Mutations in a minibinder against a DUF1805 domain protein

The target is a DUF1805 domain-containing protein from Traorella.

Target sequence: MIDLKSIVIETERVIGLQIKLPFTLLIFVFNTKGFLCGNQLSIEAFKHNRASICIMSKSSTYEECLNSEVKAMNQSAIDKGIEIGMKGKKALMLMYEN

Starting binder sequence: MEEEEEEELSEEEKRLAARELRRLASFLLGNDDGELTEEEIERRASSIEGKAALIMFRTAKEIARELA

Structure prediction before any mutation:
């Protein structure tokens, strides 16, 4: 089962994606510069990725993902000023920087 | 809390999603210099990343068919 939604964050629209697997629910919230995802994925899979990628502390719903804290991130996200502990909404908006 | 409204994708958002899902599918598998084919993704779909990449790729194809 897959769900794909437009999500309004202040004045921006981002895209939410849910992939329901038999053993877990994968959530991604993304824009053109990167994405937030659940901790079922390891940041090591993305460490060389040019996209800004953040592993979030909670990811059971889009709202939880957006309002939880960054647990891990790749170098591209670090370069945008994203920090561990930052809310997902703020991290997504920082991905547009530079 | 207050501003996370979930809506169906507009036509423009569907174009964005189709483009980005294909890129993300390749990114999940460590390829950021081009797009993997569906067959290449299928060969690597034993992992959770590969399964997600395959679903992303197929969803992008479905959206593109809707817009054609």
């Amino acid at each position: 089962m897959i769900d794909l939604k437009s999500i309004v964050i202040e004045t921006e629209r981002v895209i939410g994606l849910q992939i329901k697997l038999p053993f877990t629910l994968l959530i991604f919230v993304f824009n053109t510069k990167g994405f937030l995802c659940g901790n079922q994925l390891s940041i090591e899979a993305f460490k060389h990725n040019r996209a800004s990628i953040c592993i979030m502390s909670k990811s059971s719903t889009y709202e939880e993902c957006l309002n939880s804290e960054v647990k891990a991130m790749n170098q591209s996200a670090i370069d945008k000023g994203i920090e561990i502990g930052m809310k997902g909404k703020k991290a997504l908006m920082l991905m547009y920087e530079n | 809390m207050e501003e996370e409204e979930e809506e169906e994708l507009s036509e423009e958002e569907k174009r964005l999603a189709a483009r980005e899902l294909r890129r993300l599918a390749s990114f999940l598998l460590g390829n950021d210099d081009g797009e993997l084919t569906e067959e290449e993704i299928e060969r690597r779909a034993s992992s959770i990343e590969g399964k997600a990449a395959l679903i992303m790729f197929r969803t992008a194809k479905e959206i593109a068919r809707e817009l054609a």

Every structure and change in binding described here is a computed prediction, unconfirmed by measurement.

1. Could p.Glu7Leu with p.Leu28Phe weaken the interaction relative to the incumbent (the best design so far, initially the starting binder)? Binder Glu7, in a strand, shares a backbone hydrogen bond with target Ser6 and a salt bridge with Arg13; binder Leu28, in helix 1, rests on target Phe46. Prediction: Unlikely; binding should stay similar, and the incumbent stands. Leu7 keeps only the backbone bond, while binder Phe28 meets target Phe28, Leu41 and Phe46. Binder Asp32 loses its hydrogen bond to target Arg50. Gains and losses may cancel.

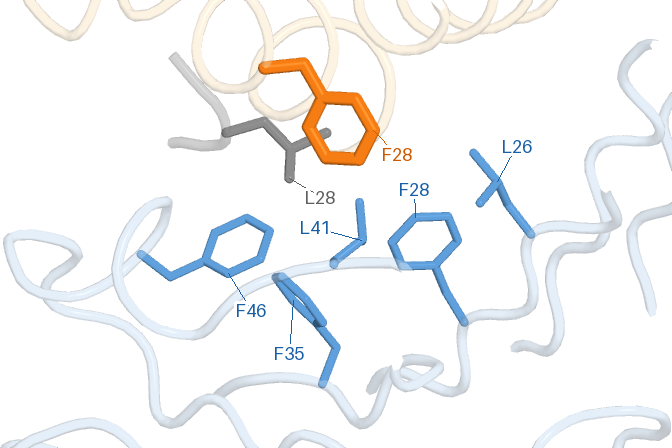
The p.Leu28Phe site, with the old side chain gray, the new one orange, and target residues including Phe28, Leu41 and Phe46 blue. Only one of the repeated predictions is pictured each time, with dashes for its possible hydrogen bonds; only those that persist from model to model count as bonds in the text.

2. How would binding shift if the binder took on p.Ala17Phe, p.Glu49Arg and p.Ile55Arg? Ala17, in helix 1, grazes target Leu4 and Ile15; in helix 3, Glu49 lies against target Leu41 and Ile55 against Ile19. Prediction: It would likely weaken greatly. No reliable pose emerges. Arginine may suit these nonpolar neighbours poorly, or phenylalanine may crowd the interface, but the effects cannot be separated.

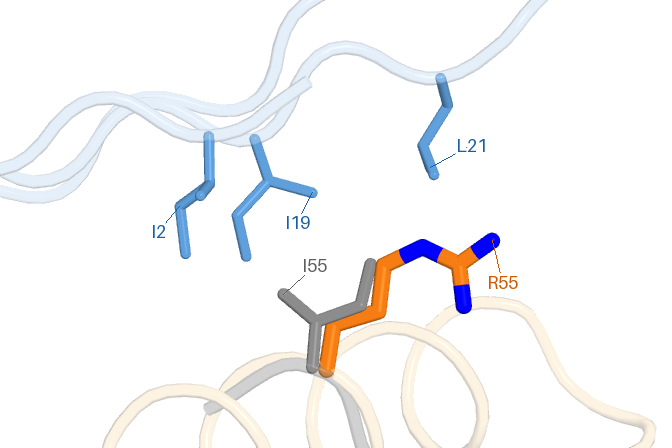
p.Ile55Arg laid onto the earlier pose, beside target Ile2, Ile19 and Leu21.

3. What is the verdict on p.Leu28Val with p.Ala52Asp: a help, a hindrance, or neither? Binder Leu28 contacts target Phe46, and Ala52, in helix 3, sits at the edge of contact with target Ile19, Leu26 and Phe28. Prediction: A large hindrance. The mutant cannot be placed with confidence. Aspartate would be costly to bury among oily side chains, and the shorter valine may also contribute.

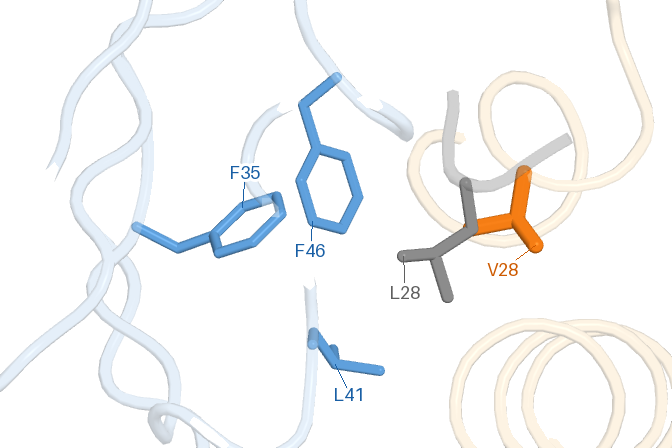
p.Leu28Val with target Phe35, Leu41 and Phe46.

4. Should I worry that p.Glu13Leu might harm binding? Binder Glu13, in helix 1, hydrogen-bonds to target Ser6 and forms a salt bridge with Arg13. Prediction: Yes, binding is expected to worsen, and the pose becomes uncertain. Leucine can make neither interaction, so this lone mutation suggests that the carboxylate helps anchor the helix.

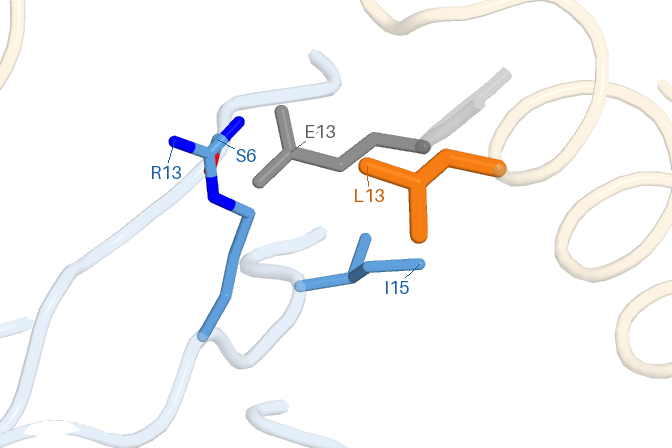
p.Glu13Leu with target Ser6, Arg13 and Ile15.

5. What is the effect of p.Glu13Gln with p.Glu20His? Binder Glu13 engages target Ser6 and Arg13, while Glu20, further along helix 1, leans on target Phe30. Prediction: Strongly unfavourable; binding suffers. The model settles on no dependable arrangement. Glutamine can hydrogen-bond but cannot form a salt bridge, which again suggests that charge matters here, although His20 may share the blame.

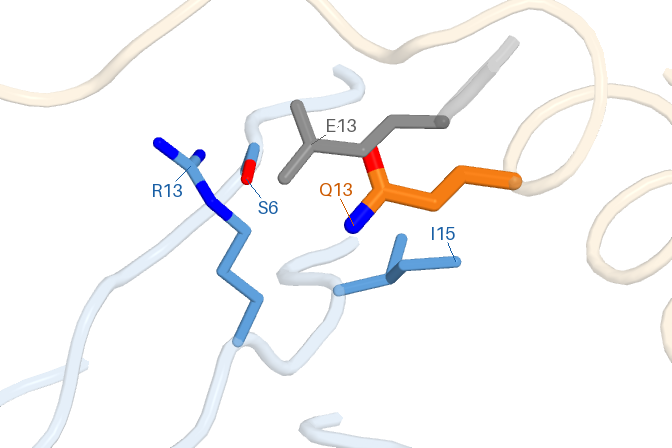
p.Glu13Gln with target Ser6, Arg13 and Ile15.

6. Could p.Leu24Ala weaken the interaction? Binder Leu24, in helix 1, sits against target Phe30 and Phe35. Prediction: Unlikely; it should stay similar, so the incumbent remains. The binder adopts a different pose, however, with Ala24 against target Ile2 and Leu17. A larger side chain may therefore help set the orientation, even though the alternative fares about as well.

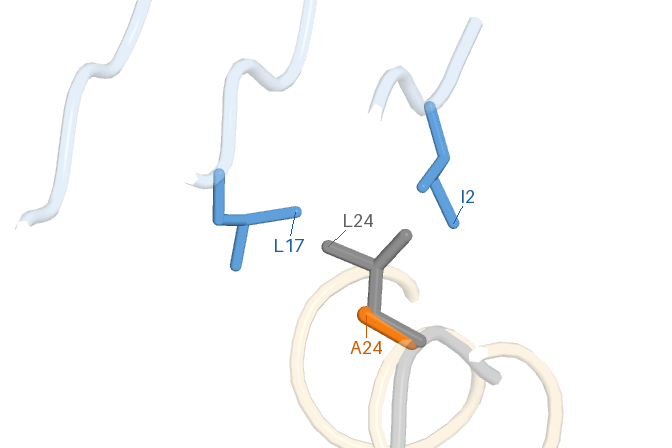
p.Leu24Ala beside target Ile2 and Leu17, with the old binder laid onto the new pose.

7. How would binding shift with p.Glu7Asp and p.Leu24Glu? Binder Glu7 pairs with target Ser6 and Arg13, and Leu24 contacts target Phe30 and Phe35. Prediction: It would likely weaken. No trustworthy complex is obtained. A charge facing aromatic rings is a plausible cause, and aspartate also tends to be a poor strand former.

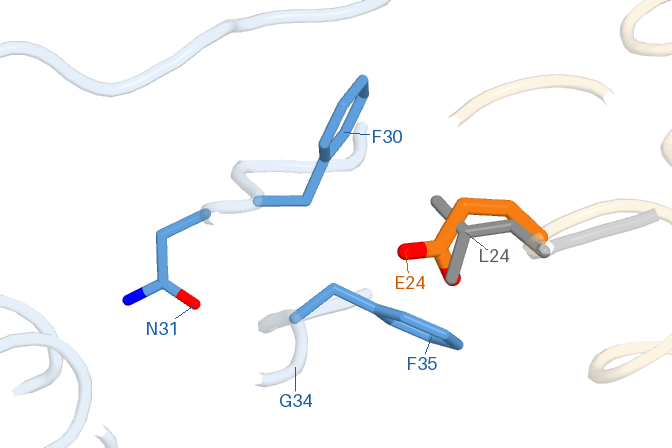
p.Leu24Glu with target Phe30, Asn31, Gly34 and Phe35.

8. Are p.Glu7Lys, p.Glu8Gln and p.Ile48Val together a help, a hindrance, or neither? Binder Glu7 forms a salt bridge with target Arg13, and Glu8, in the following loop, with Lys5. Binder Ile48, in helix 3, touches target Phe23 and Leu26. Prediction: A hindrance. The binding mode is left unresolved. Removing acids near basic target residues could be responsible, as could trimming a hydrophobic side chain.

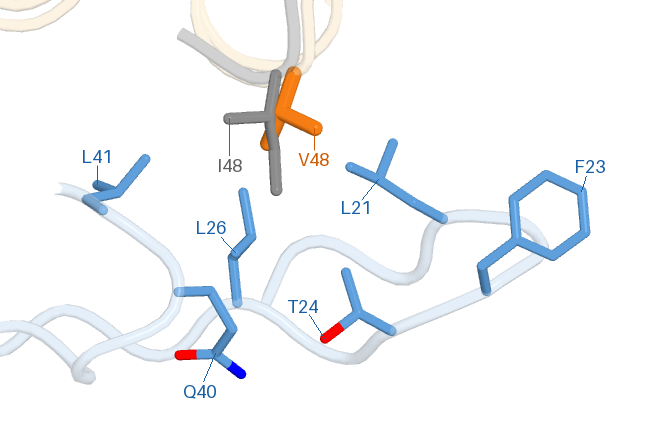
p.Ile48Val with target Leu21, Phe23, Leu26 and nearby residues.

9. Is p.Leu9Arg a reason to worry? Binder Leu9, in the loop before helix 1, nestles against target Leu4, Lys5 and Ser6. Prediction: Yes, binding is expected to worsen, with no convincing pose. Arginine probably forfeits the close nonpolar fit while bringing positive charge near target Lys5 and Arg13.

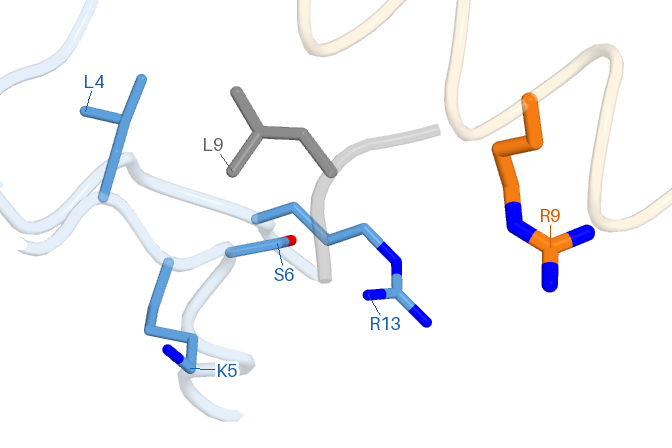
p.Leu9Arg laid onto the earlier pose, beside target Leu4, Lys5, Ser6 and Arg13.

10. How do p.Glu3Lys, p.Glu8Lys and p.Leu21His affect binding? Binder Glu3, near the N-terminus, only brushes target Val8; Glu8 pairs with target Lys5; and Leu21, in helix 1, contacts target Phe30. Prediction: Very unfavourably. The binder finds no clear placement. Lys8 may repel target Lys5, and histidine may be too polar for its surroundings, but no single cause is established.

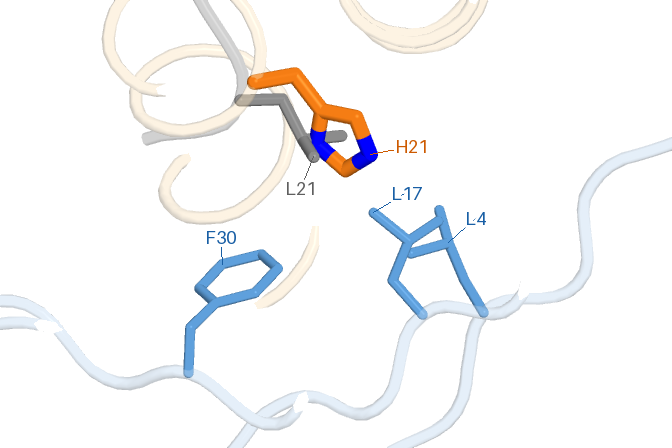
p.Leu21His with target Leu4, Leu17 and Phe30.

11. Could p.Leu21Phe with p.Ile63Val weaken the interaction? Binder Leu21 rests on target Phe30, while Ile63, in helix 3, scarcely reaches target Leu4. Prediction: Yes, it likely weakens it greatly, and the pose is unreliable. Both mutations preserve hydrophobic character, so shape may be the problem, either at the interface or between the binder's own helices.

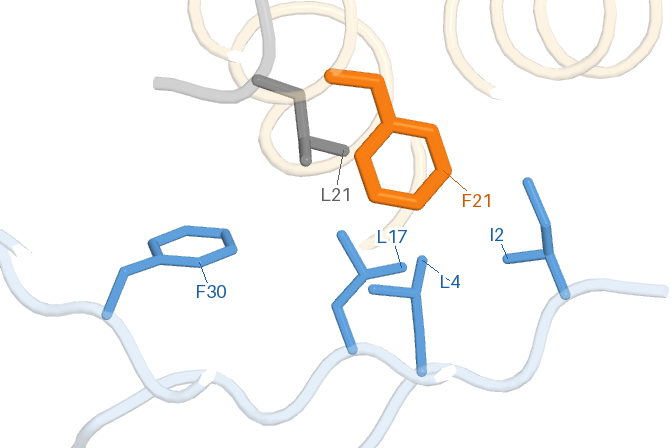
p.Leu21Phe with target Ile2, Leu4, Leu17 and Phe30.

12. How would binding shift if the binder took on p.Glu7Tyr? Binder Glu7 makes a backbone hydrogen bond with target Ser6 and a salt bridge with Arg13. Prediction: It would probably strengthen, and this mutant becomes the incumbent. Tyr7 keeps the backbone bond and lies against target Val8, while binder Asp32 gains a hydrogen bond to the backbone of target Arg50. Tyrosine suits strands, and its ring's packing apparently outweighs the lost salt bridge.

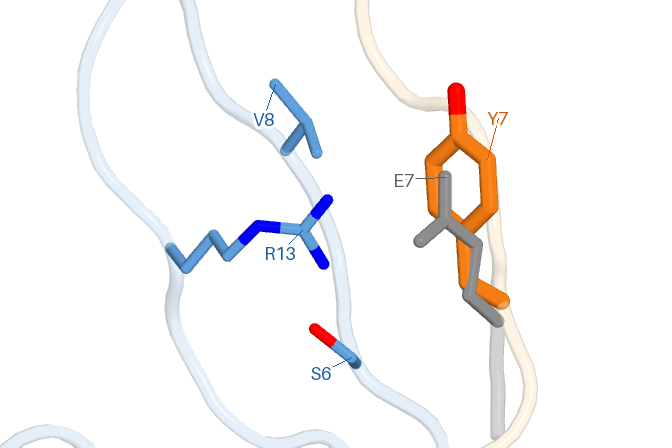
p.Glu7Tyr with target Ser6, Val8 and Arg13.

13. What is the verdict on p.Glu35Lys? Binder Glu35 sits in a loop and has no lasting contact with the target. Prediction: Neither a help nor a hindrance, really; the incumbent is kept. Lys35 also stays clear of the target, which probably explains why the charge reversal is tolerated, although binder Asp32 loses a hydrogen bond to target Arg50.

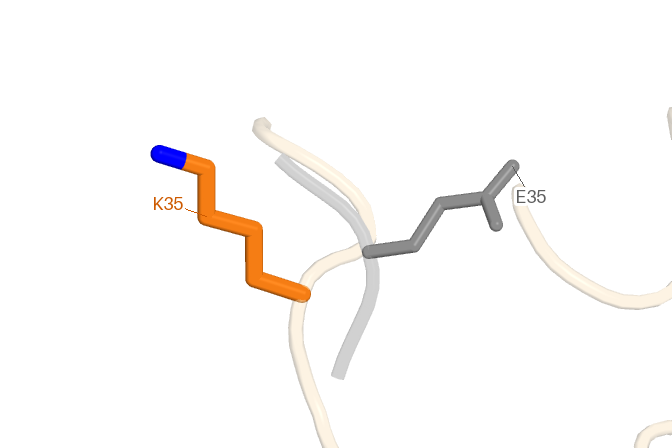
p.Glu35Lys, with no target residue near enough to be drawn.

14. Should I worry about combining p.Glu13Ser, p.Leu21Met and p.Asp32Gln? In the incumbent, Glu13 bonds to target Ser6 and Arg13, Leu21 touches target Leu17, and the loop residue Asp32 holds target Arg50 through hydrogen bonds and a salt bridge. Prediction: Yes, binding is expected to worsen greatly. Ser13 hardly reaches its neighbours. Met21 meets target Leu4, Leu17 and Phe30, and Gln32 bonds to the backbone of target His48 and Arg50. These contacts seem not to offset the lost charge pairs, of which Glu13's is the likelier culprit given mutant 4.

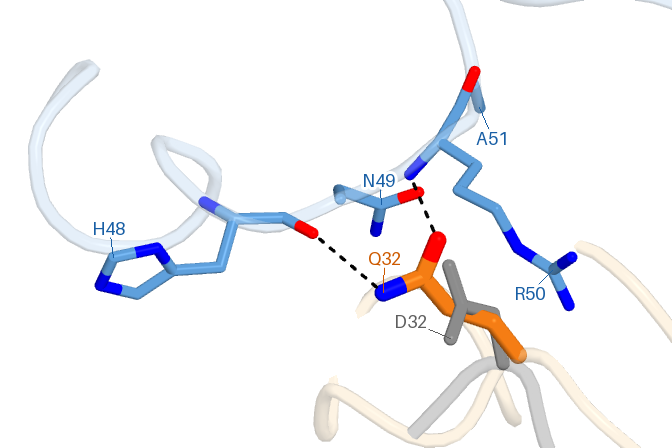
p.Asp32Gln with target His48, Asn49, Arg50 and Ala51.

15. What is the effect of p.Glu20Met, p.Leu24Ile and p.Ile48Met? In the incumbent, Glu20 lies on target Phe30 and Thr32, Leu24 on target Phe30 and Phe35, and Ile48 on target Leu21 and Leu26. Prediction: Strongly favourable; binding improves, and all three mutations join Tyr7 in the new incumbent. Met20 keeps the same partners without a charge, Ile24 adds target Phe28, and Met48 contacts target Leu26 and Gln40. Binder Phe27 now reaches target Phe46, and binder Leu28 reaches target Leu41, while Asp32 gives up its salt bridge with target Arg50. Better nonpolar packing is the likely explanation, though the credit cannot be divided.

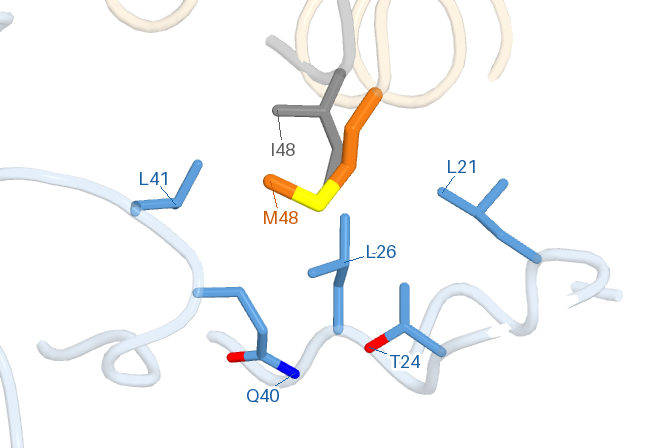
p.Ile48Met with target Leu21, Thr24, Leu26, Gln40 and Leu41.

16. Could p.Leu16Ile with p.Ser47Thr weaken the interaction? Binder Leu16, in helix 1, contacts target Ile15, Phe30 and Thr32; Ser47, in the loop before helix 3, has no consistent target partner. Prediction: Unlikely; it should strengthen it, and both mutations are carried forward. Ile16 retains target Ile15 and Thr32 but not Phe30, Thr47 remains out of contact, and binder Met48 gains target Thr24. The contacts do not clearly explain the improvement.

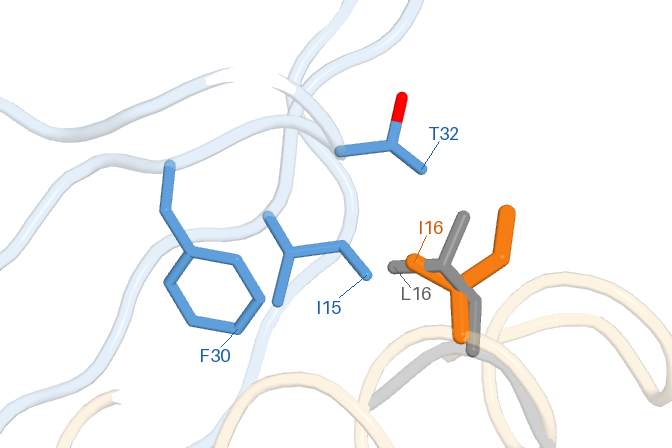
p.Leu16Ile with target Ile15, Phe30 and Thr32.

17. How would binding shift with p.Glu8Gly and p.Lys51Gln? Binder Glu8 forms a salt bridge with target Lys5, and Lys51, in helix 3, skims target Leu21. Prediction: It would likely weaken. Gln51 remains marginal, and Gly8 only grazes target Ser6. Although Tyr7 gains target Leu4, binder Glu4 loses its bonds to target Asn67 and Lys89, and Glu5 its backbone pairing with target Val8. Losing Glu8 may loosen the whole N-terminal segment.

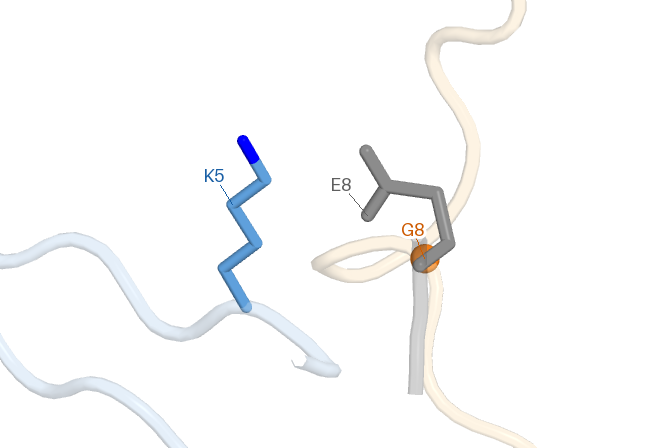
p.Glu8Gly with target Lys5.

18. Are p.Glu4Asp, p.Ser26His and p.Glu49Leu a help, a hindrance, or neither? Binder Glu4 hydrogen-bonds to target Asn67 and pairs with Lys89; Ser26, in helix 1, makes no persistent contact; and Glu49 rests on target Leu41. Prediction: A hindrance. Asp4 keeps the salt bridge but misses Asn67, His26 finds no partner, and Leu49 stays on Leu41. Binder Phe27 trades target Asn49 and Ala51 for Phe35 and Ile53, and binder Leu28 leaves target Phe46. Either the shorter acid or this repacking could be responsible.

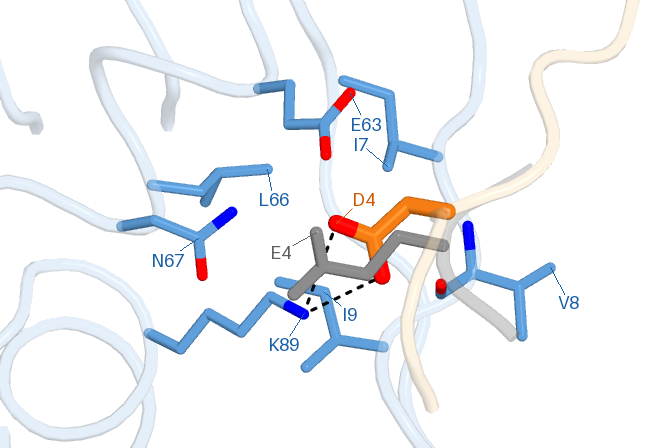
p.Glu4Asp with target Glu63, Asn67, Lys89 and nearby residues.

19. Should I worry about p.Glu8Lys alone? The incumbent's Glu8 is paired with target Lys5. Prediction: Yes, binding is expected to worsen. Lys8 makes only glancing contact with target Ser6. As in mutant 17, Tyr7 gains target Leu4 while Glu4 and Glu5 lose their bonds to the target. Since glycine and lysine give the same pattern, the missing salt bridge is a likelier cause than repulsion alone.

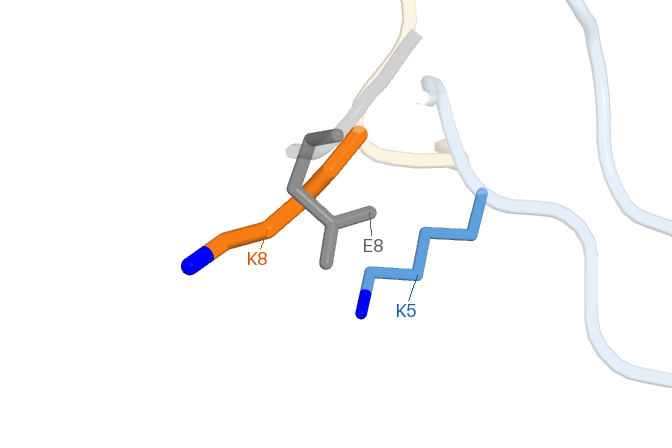
p.Glu8Lys with target Lys5.

The best design overall is mutant 16, carrying p.Glu7Tyr, p.Leu16Ile, p.Glu20Met, p.Leu24Ile, p.Ser47Thr and p.Ile48Met. It is predicted to bind far better than the starting design, with a confidently modelled interface.

Final binder sequence: MEEEEEYELSEEEKRIAARMLRRIASFLLGNDDGELTEEEIERRASTMEGKAALIMFRTAKEIARELA

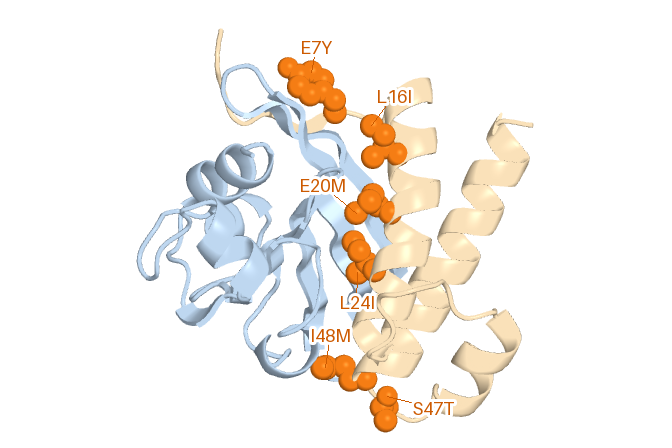
The final complex, with the target pale blue, the binder pale orange, and side chains that differ from the start as orange spheres.

What does this target want from a binder? The predictions favor a short strand whose residues 5 and 7 pair with the backbone of target Val8 and Ser6, with tyrosine at position 7 covering Val8. Around it, they favor Glu8 facing target Lys5, Glu13 facing target Ser6 and Arg13, and nonpolar Leu9 against target Leu4. Glu4, reaching target Asn67 and Lys89, has more tentative support.

Along the helices, the predictions favor hydrophobic side chains of suitable shape. Binder Ile16, Met20, Leu21, Ile24, Phe27 and Leu28 cover target Ile15, Leu17, Phe28, Phe30, Phe35 and Phe46, while binder Met48, Ile55 and Met56 reach target Leu26, Ile19 and Phe28. The individual contributions here remain uncertain.

The clearest things to avoid are losing the acid at binder position 8 or 13 and putting arginine at 9. Combined mutants also caution against charges at 24, 52 and 55, and against replacing Leu21. Position 35 appears tolerant, and the salt bridge from Asp32 to target Arg50 seems expendable.